The target was virginiamycin B lyase from Peribacillus, possibly just one domain of it.

Target sequence: MGIKIDEYELLDIDSGPYGITDGKDGALWFTQHKANQIGRMTVNGEATHFVVPTPNAGVLSIISTTQADVWFTENRANKIGKLTVTGEIIEYTLPSPNSAPFGITEGHDEDIWFTEMNGNRIGLNFTIR

Starting binder: ETEYDIRFDEKRRIVFVTITHDDGNVSVYQVRPNKDGIARLQVAIQTKKKALLVVIIVEVPPN

Nothing here was measured experimentally: all structures and effects on binding are computational predictions.

## Mutant 1: V58→N

V58→N was expected to give a weaker binder than the starting design. It replaced a β-branched, nonpolar residue in the binder's fifth strand with asparagine, which generally favors strands less. Neither sequence could be placed reliably on the target, so no contact explained the difference. The starting design remained the current lead.

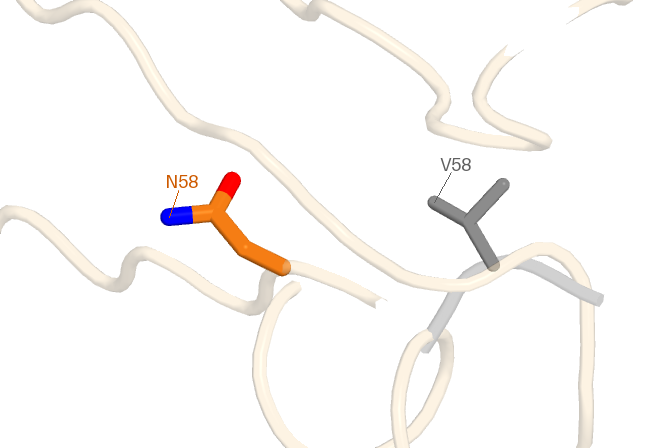
Close-up of V58→N with the old binder laid onto the new pose and no target residue near enough to draw; close-ups show old side chains in gray, new ones in orange and target residues in blue. Throughout, dashed lines are the polar contacts of just the one model drawn; the description keeps to bonds found in a majority of the models.

## Mutant 2: Y4→L + A51→V + I56→M

The combination Y4→L + A51→V + I56→M was expected to reduce affinity. It removed an aromatic ring from the binder's first strand, while the fifth strand gained bulk at position 51 and a more flexible side chain at 56. The binding mode stayed uncertain, and the decline could not be assigned to any one mutation. All three were dropped.

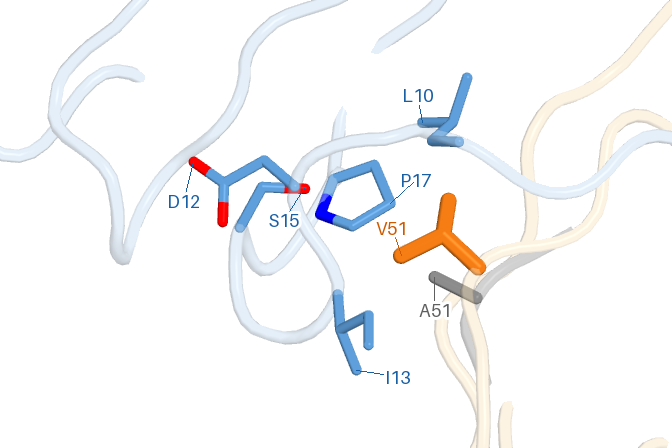
Close-up of A51→V with target L10, D12, I13, S15 and P17.

## Mutant 3: L53→E

With L53→E, the design was expected to be a weaker binder. A hydrophobic side chain in the fifth strand became a carboxylate, which is costly to bury without a partner. The leucine may have supplied useful nonpolar surface, but there were no dependable contacts to confirm this. L53 was retained.

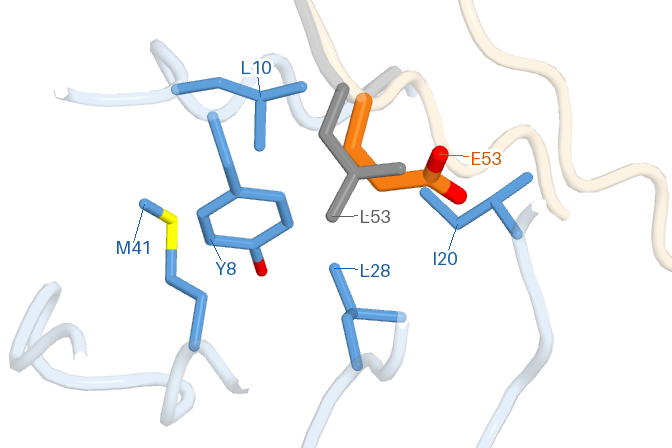
Close-up of L53→E with target Y8, L10, I20, L28 and M41.

## Mutant 4: Y4→W + Q42→K + L53→G

Lower affinity was expected from Y4→W + Q42→K + L53→G. These mutations enlarged the ring in the binder's first strand, added positive charge to the fourth and removed a side chain from the fifth. Glycine offers little packing surface and tends to destabilize sheets, but its effect was not isolated, and the complex was again poorly defined. The current lead stood.

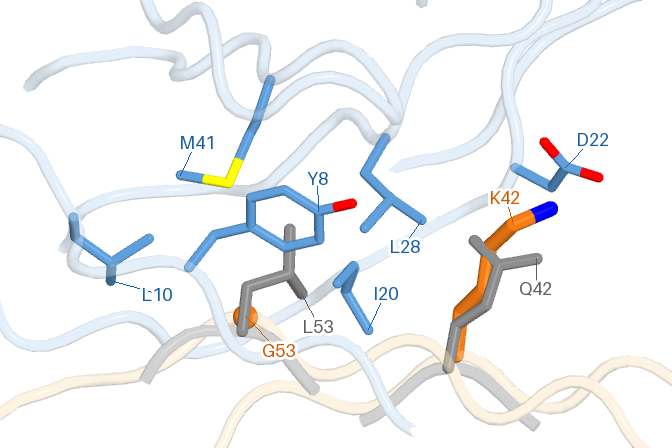
Close-up of L53→G and Q42→K with target Y8, L10, I20, D22, L28 and M41.

## Mutant 5: V54→R

The V54→R mutant was expected to be a weaker binder. A compact valine in the fifth strand gave way to a long, positively charged arginine. With no trustworthy arrangement of the two chains before or after, the cause remained open, and the mutation was discarded.

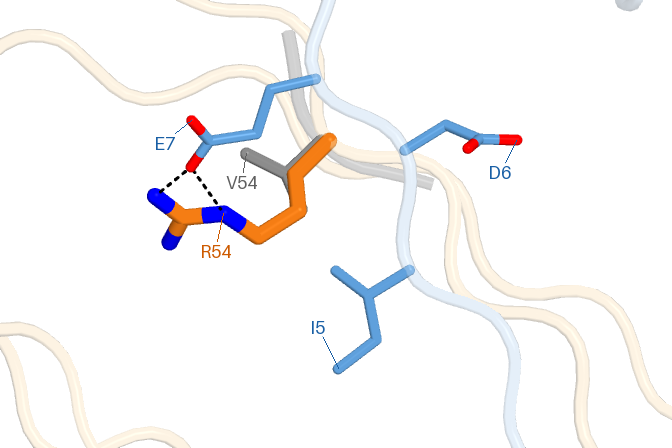
Close-up of V54→R with target I5, D6 and E7.

## Mutant 6: V55→P

V55→P was expected to reduce affinity. Proline lacks the backbone NH that a strand uses to pair with a neighbor, and its ring restricts the chain's geometry. It may therefore have distorted the binder's fifth strand, although the docking was too uncertain to show a lost bond. Valine stayed.

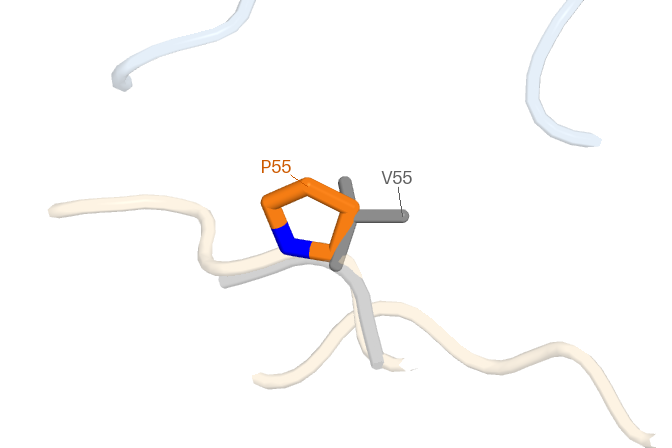
Close-up of V55→P with the old binder laid onto the new pose and no target residue near enough to draw.

## Mutant 7: V58→E

A weaker binder was the expected result of V58→E. Like asparagine before it, glutamate put a polar group at this fifth-strand position without yielding a well-defined complex. Together, the two mutants suggested a preference for valine's nonpolar character or its strand-forming shape. The current lead was unchanged.

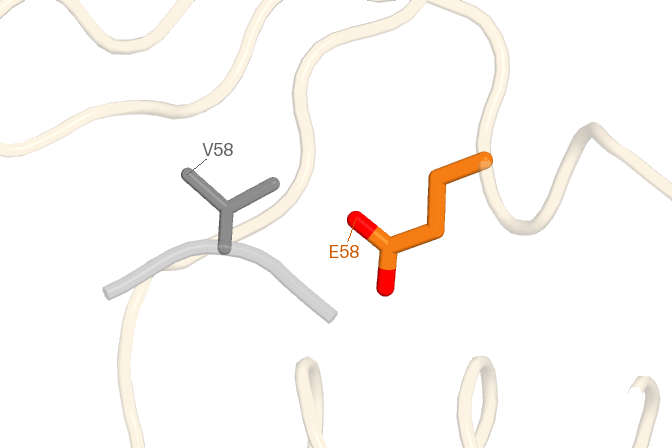
Close-up of V58→E with the old binder laid onto the new pose and no target residue near enough to draw.

## Mutant 8: V54→D

Introducing V54→D was expected to reduce affinity, and the binder's placement remained unresolved. Since both charges had now fared worse than valine at this fifth-strand site, simple electrostatic repulsion was an unlikely common cause. Loss of a β-branched hydrophobic residue fitted both results better. The starting design remained the current lead.

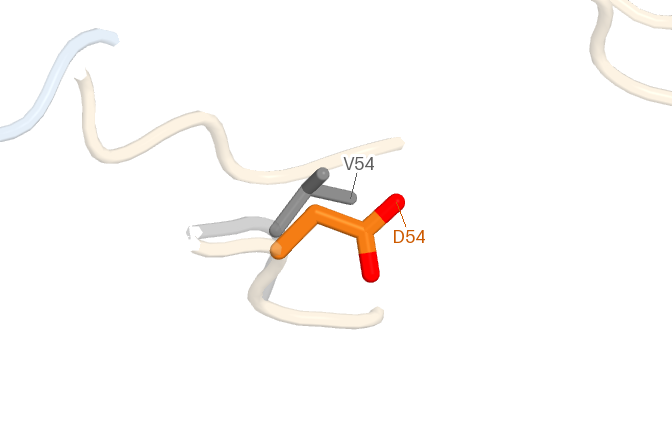
Close-up of V54→D with the old binder laid onto the new pose and no target residue near enough to draw.

## Mutant 9: Y4→F

Y4→F was expected to make a much stronger binder. Removing one hydroxyl from the first strand turned an uncertain complex into a well-defined one, with the binder's F4 ring resting against target I5. That was a sensible nonpolar pairing, but it did not by itself explain so large a change. This mutant became the current lead.

In the modelled complex, the binder's fifth strand ran antiparallel to the target's N-terminal strand. Backbone hydrogen bonds joined binder A51, L53, I57 and E59 to target L10, Y8, K4 and G2, respectively.

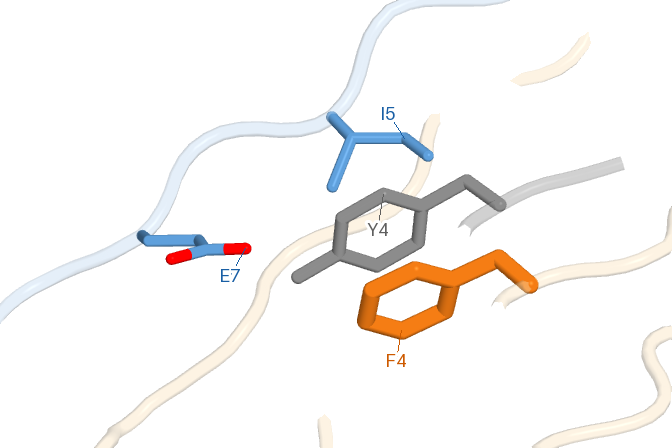
Close-up of Y4→F with target I5 and E7.

## Mutant 10: E59→Y

E59→Y was expected to enhance affinity. The binder's glutamate, toward the end of the fifth strand, had formed a backbone hydrogen bond with target G2. Tyrosine kept that bond and also lay against the glycine. Because glycine leaves its backbone exposed, a flat ring can cover it closely, which plausibly accounted for the gain. The current lead now carried F4 and Y59.

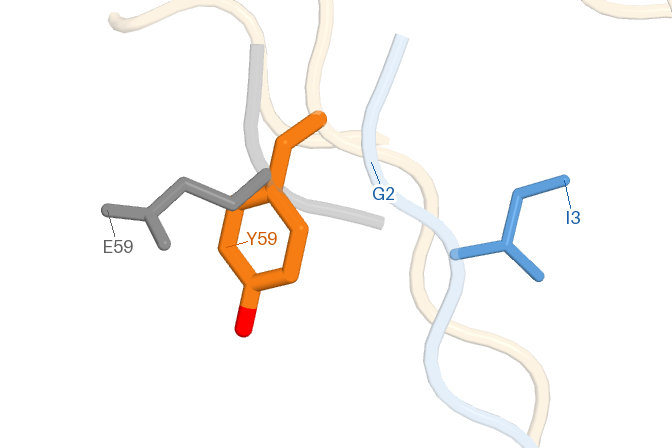
Close-up of E59→Y with target G2 and I3.

## Mutant 11: K49→R

With K49→R, affinity was expected to stay about the same. The lysine sat in the binder loop leading into the fifth strand and only grazed target I13, as did the arginine. The exchange preserved a long, positive side chain and added no interaction, consistent with the neutral outcome. The current lead kept K49.

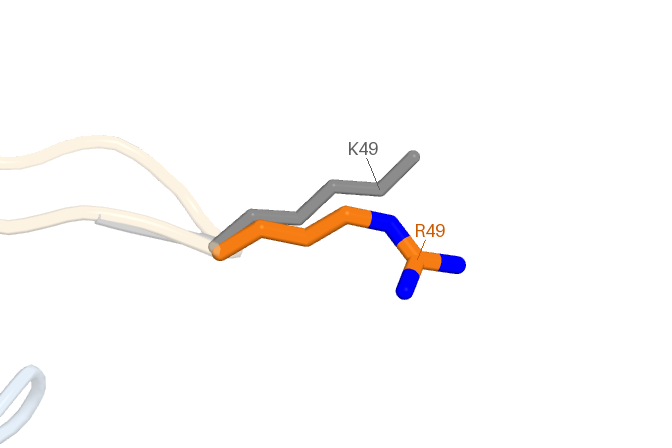
Close-up of K49→R, with no target residue near enough to draw.

## Mutant 12: R40→W + A51→S + L53→K

R40→W + A51→S + L53→K was expected to produce a far weaker binder. In the current lead, R40 on the fourth strand formed a salt bridge with target D22. On the fifth strand, binder A51 nestled against target L10, I13 and P17, while binder L53 sat among target L10, I20, L28, F30 and M41.

The mutant could no longer be positioned reliably. Tryptophan could not replace the ionic pair, and serine and lysine brought polar groups to largely hydrophobic surroundings. Any of these could have contributed, and none was kept.

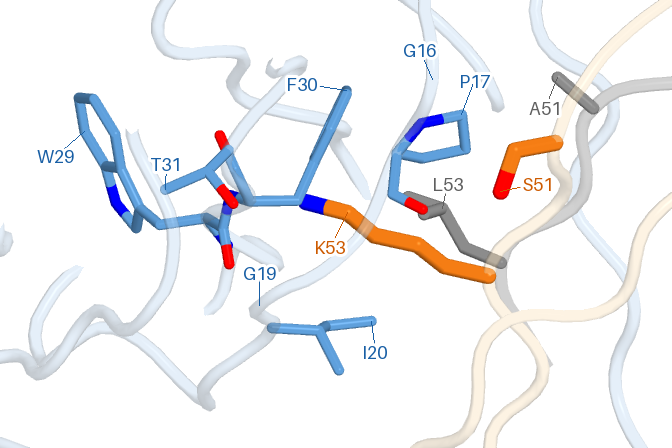
Close-up of L53→K and A51→S, with the mutant laid onto the earlier design's pose and target G16, P17, G19, I20, W29, F30 and T31 drawn.

## Mutant 13: R40→N + A51→E + L53→R

R40→N + A51→E + L53→R was expected to reduce affinity sharply. The defined binding mode disappeared again. Binder position 40 lost the charge that had paired with target D22, and both 51 and 53 now carried charges where nonpolar side chains had met the target's hydrophobic patch.

Every mutant lacking L53 had fared worse, in keeping with a need for hydrophobic bulk there, though only L53→E had tested that position alone. The current lead stood.

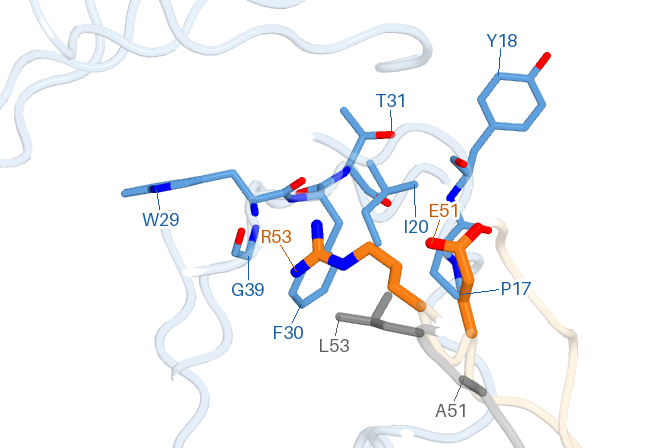
Close-up of L53→R and A51→E, with the mutant laid onto the earlier design's pose and target P17, Y18, I20, W29, F30, T31 and G39 drawn.

## Mutant 14: F16→Y + K49→D + Y59→E

A much weaker binder was expected from F16→Y + K49→D + Y59→E. Binder F16, in the second strand, had made no consistent contact with the target, and loop residue K49 had only brushed target I13. Y59→E removed the ring that covered target G2.

The mutant lacked a dependable binding mode, yet E59 had been compatible with one in mutant 9, so that reversal alone seemed insufficient. The added hydroxyl might have disturbed the binder's fold, or the extra negative charge might have been unwelcome near an acidic target. These possibilities were not separated, and the set was dropped.

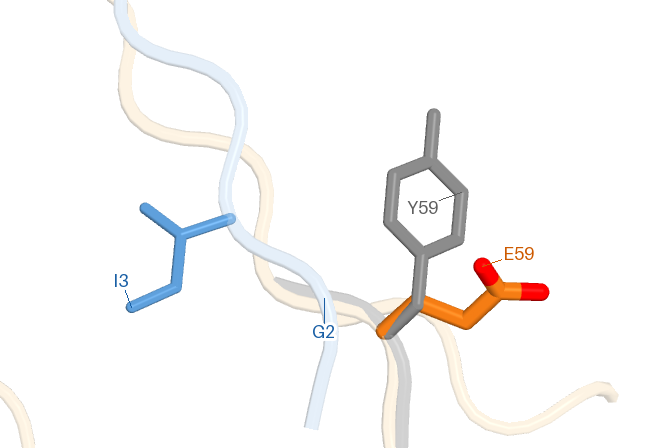
Close-up of Y59→E, with the mutant laid onto the earlier design's pose and target G2 and I3 drawn.

## Mutant 15: I6→M + A44→V + I57→N

The mutations I6→M + A44→V + I57→N were expected to reduce affinity greatly. Binder I6, in the first strand, had leaned on target M1 and I3, and binder A44, in the fourth, had fitted against target P17 and Y18. Binder I57 had paired through its backbone with target K4.

Afterward, the complex was no longer well defined. Methionine may have fitted less snugly, valine may have crowded the alanine's site, or asparagine may have weakened the pairing strand. No single cause could be identified, and the current lead was retained.

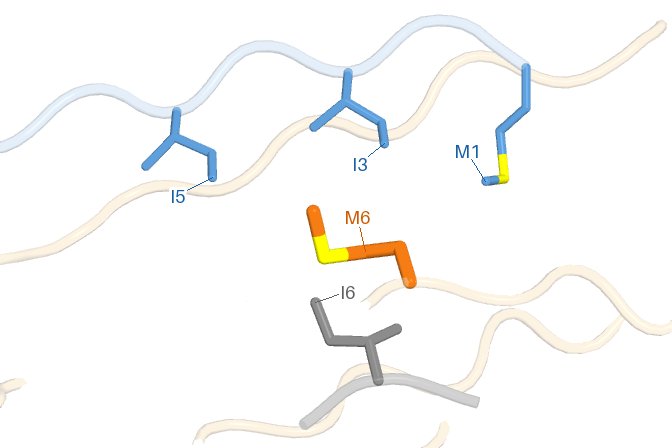
Close-up of I6→M with target M1, I3 and I5.

## Mutant 16: F4→Y + L52→K + I57→T

F4→Y + L52→K + I57→T was expected to enhance affinity. The binder's restored Y4 still touched target I5, and now also contacted and hydrogen-bonded to target E7. On the fifth strand, binder L52 had rested against target E9; lysine kept that contact, extended to target E7 and formed a salt bridge with it. Binder T57, β-branched like isoleucine, preserved the backbone bond to target K4. Elsewhere, binder Q46 gained a contact with target P17, and binder K50 lost one with target E9.

The two new polar interactions with target E7 offered a plausible explanation, although no mutation was isolated. Tyrosine at position 4 was evidently compatible with this interface, so the earlier benefit of phenylalanine probably depended on sequence context. All three mutations joined Y59 in the current lead.

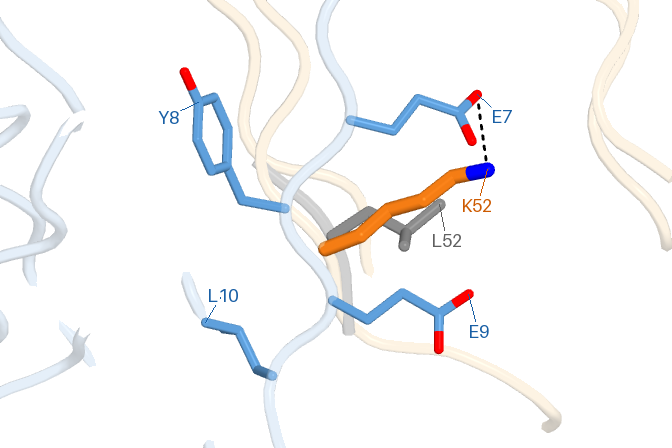
Close-up of L52→K with target E7, Y8, E9 and L10.

## Mutant 17: K49→Y

With K49→Y, the design was expected to be a far weaker binder. The loop lysine had made only glancing contact with target I13, yet the mutant had no reliable placement, a loss that the contacts did not explain. Arginine had been tolerated here, while aspartate had appeared in a much poorer combination. Positive charge or a long, flexible side chain might therefore have mattered, either to the loop or to the approach to the acidic target. K49 was retained.

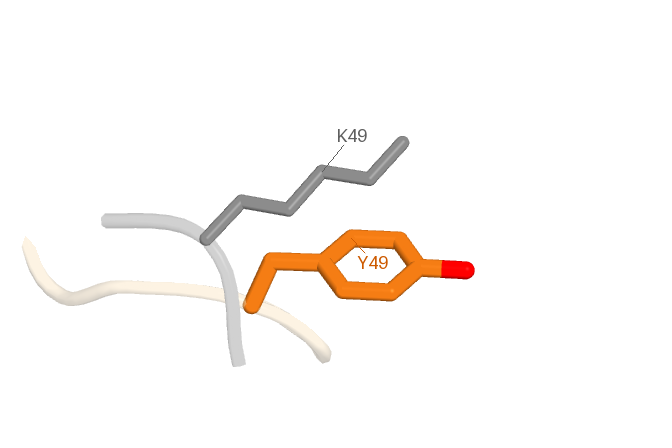
Close-up of K49→Y, with no target residue near enough to draw.

## The best design and what the target favors

Mutant 16 was the best design overall. It was expected to be a much stronger binder than the start, and its interface was predicted with confidence. Because position 4 had returned to tyrosine, its net mutations were L52→K + I57→T + E59→Y.

Final binder: ETEYDIRFDEKRRIVFVTITHDDGNVSVYQVRPNKDGIARLQVAIQTKKKAKLVVITVYVPPN

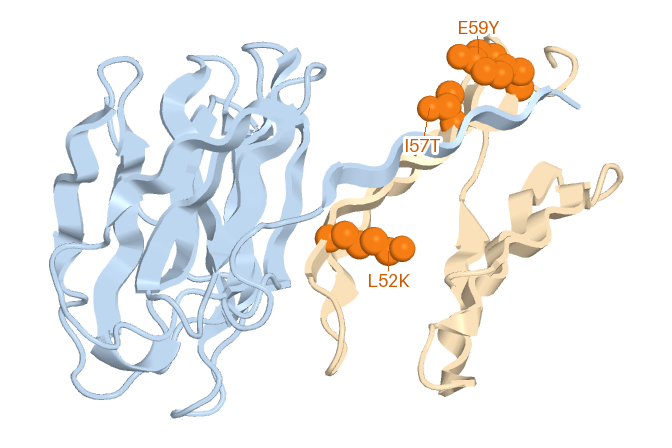
The whole final complex, with the target in pale blue, the binder in pale orange and side chains that differ from the start as orange spheres.

The predictions favored a binder that paired with the target's N-terminal strand. Binder positions 51, 53, 55, 57 and 59 made backbone hydrogen bonds to target L10, Y8, D6, K4 and G2, respectively. Strand-forming residues suited this stretch, including threonine at 57 and valines at 54, 55 and 58.

The preferred side chains matched the surface they met. Binder L53 supplied hydrophobic bulk against target Y8, L10, I20, L28, F30 and M41, with small alanines at 44 and 51 beside target P17. Binder I6, V58 and V60 gathered around target M1, binder I56 met target I5, and an aromatic ring at 59 covered target G2.

Positive charges and hydrogen-bond donors suited the target's acidic residues: binder Y4 and K52 engaged target E7, while binder R40 and Q42 engaged target D22. Binder Q46 also bonded to the backbone of target I13 and G16. Many of these roles were inferred from contacts rather than from single mutations.

The predictions argued against charge at 53 or 54, proline at 55, asparagine or glutamate at 58, and tyrosine at 49, where lysine or arginine was favored despite making little direct contact.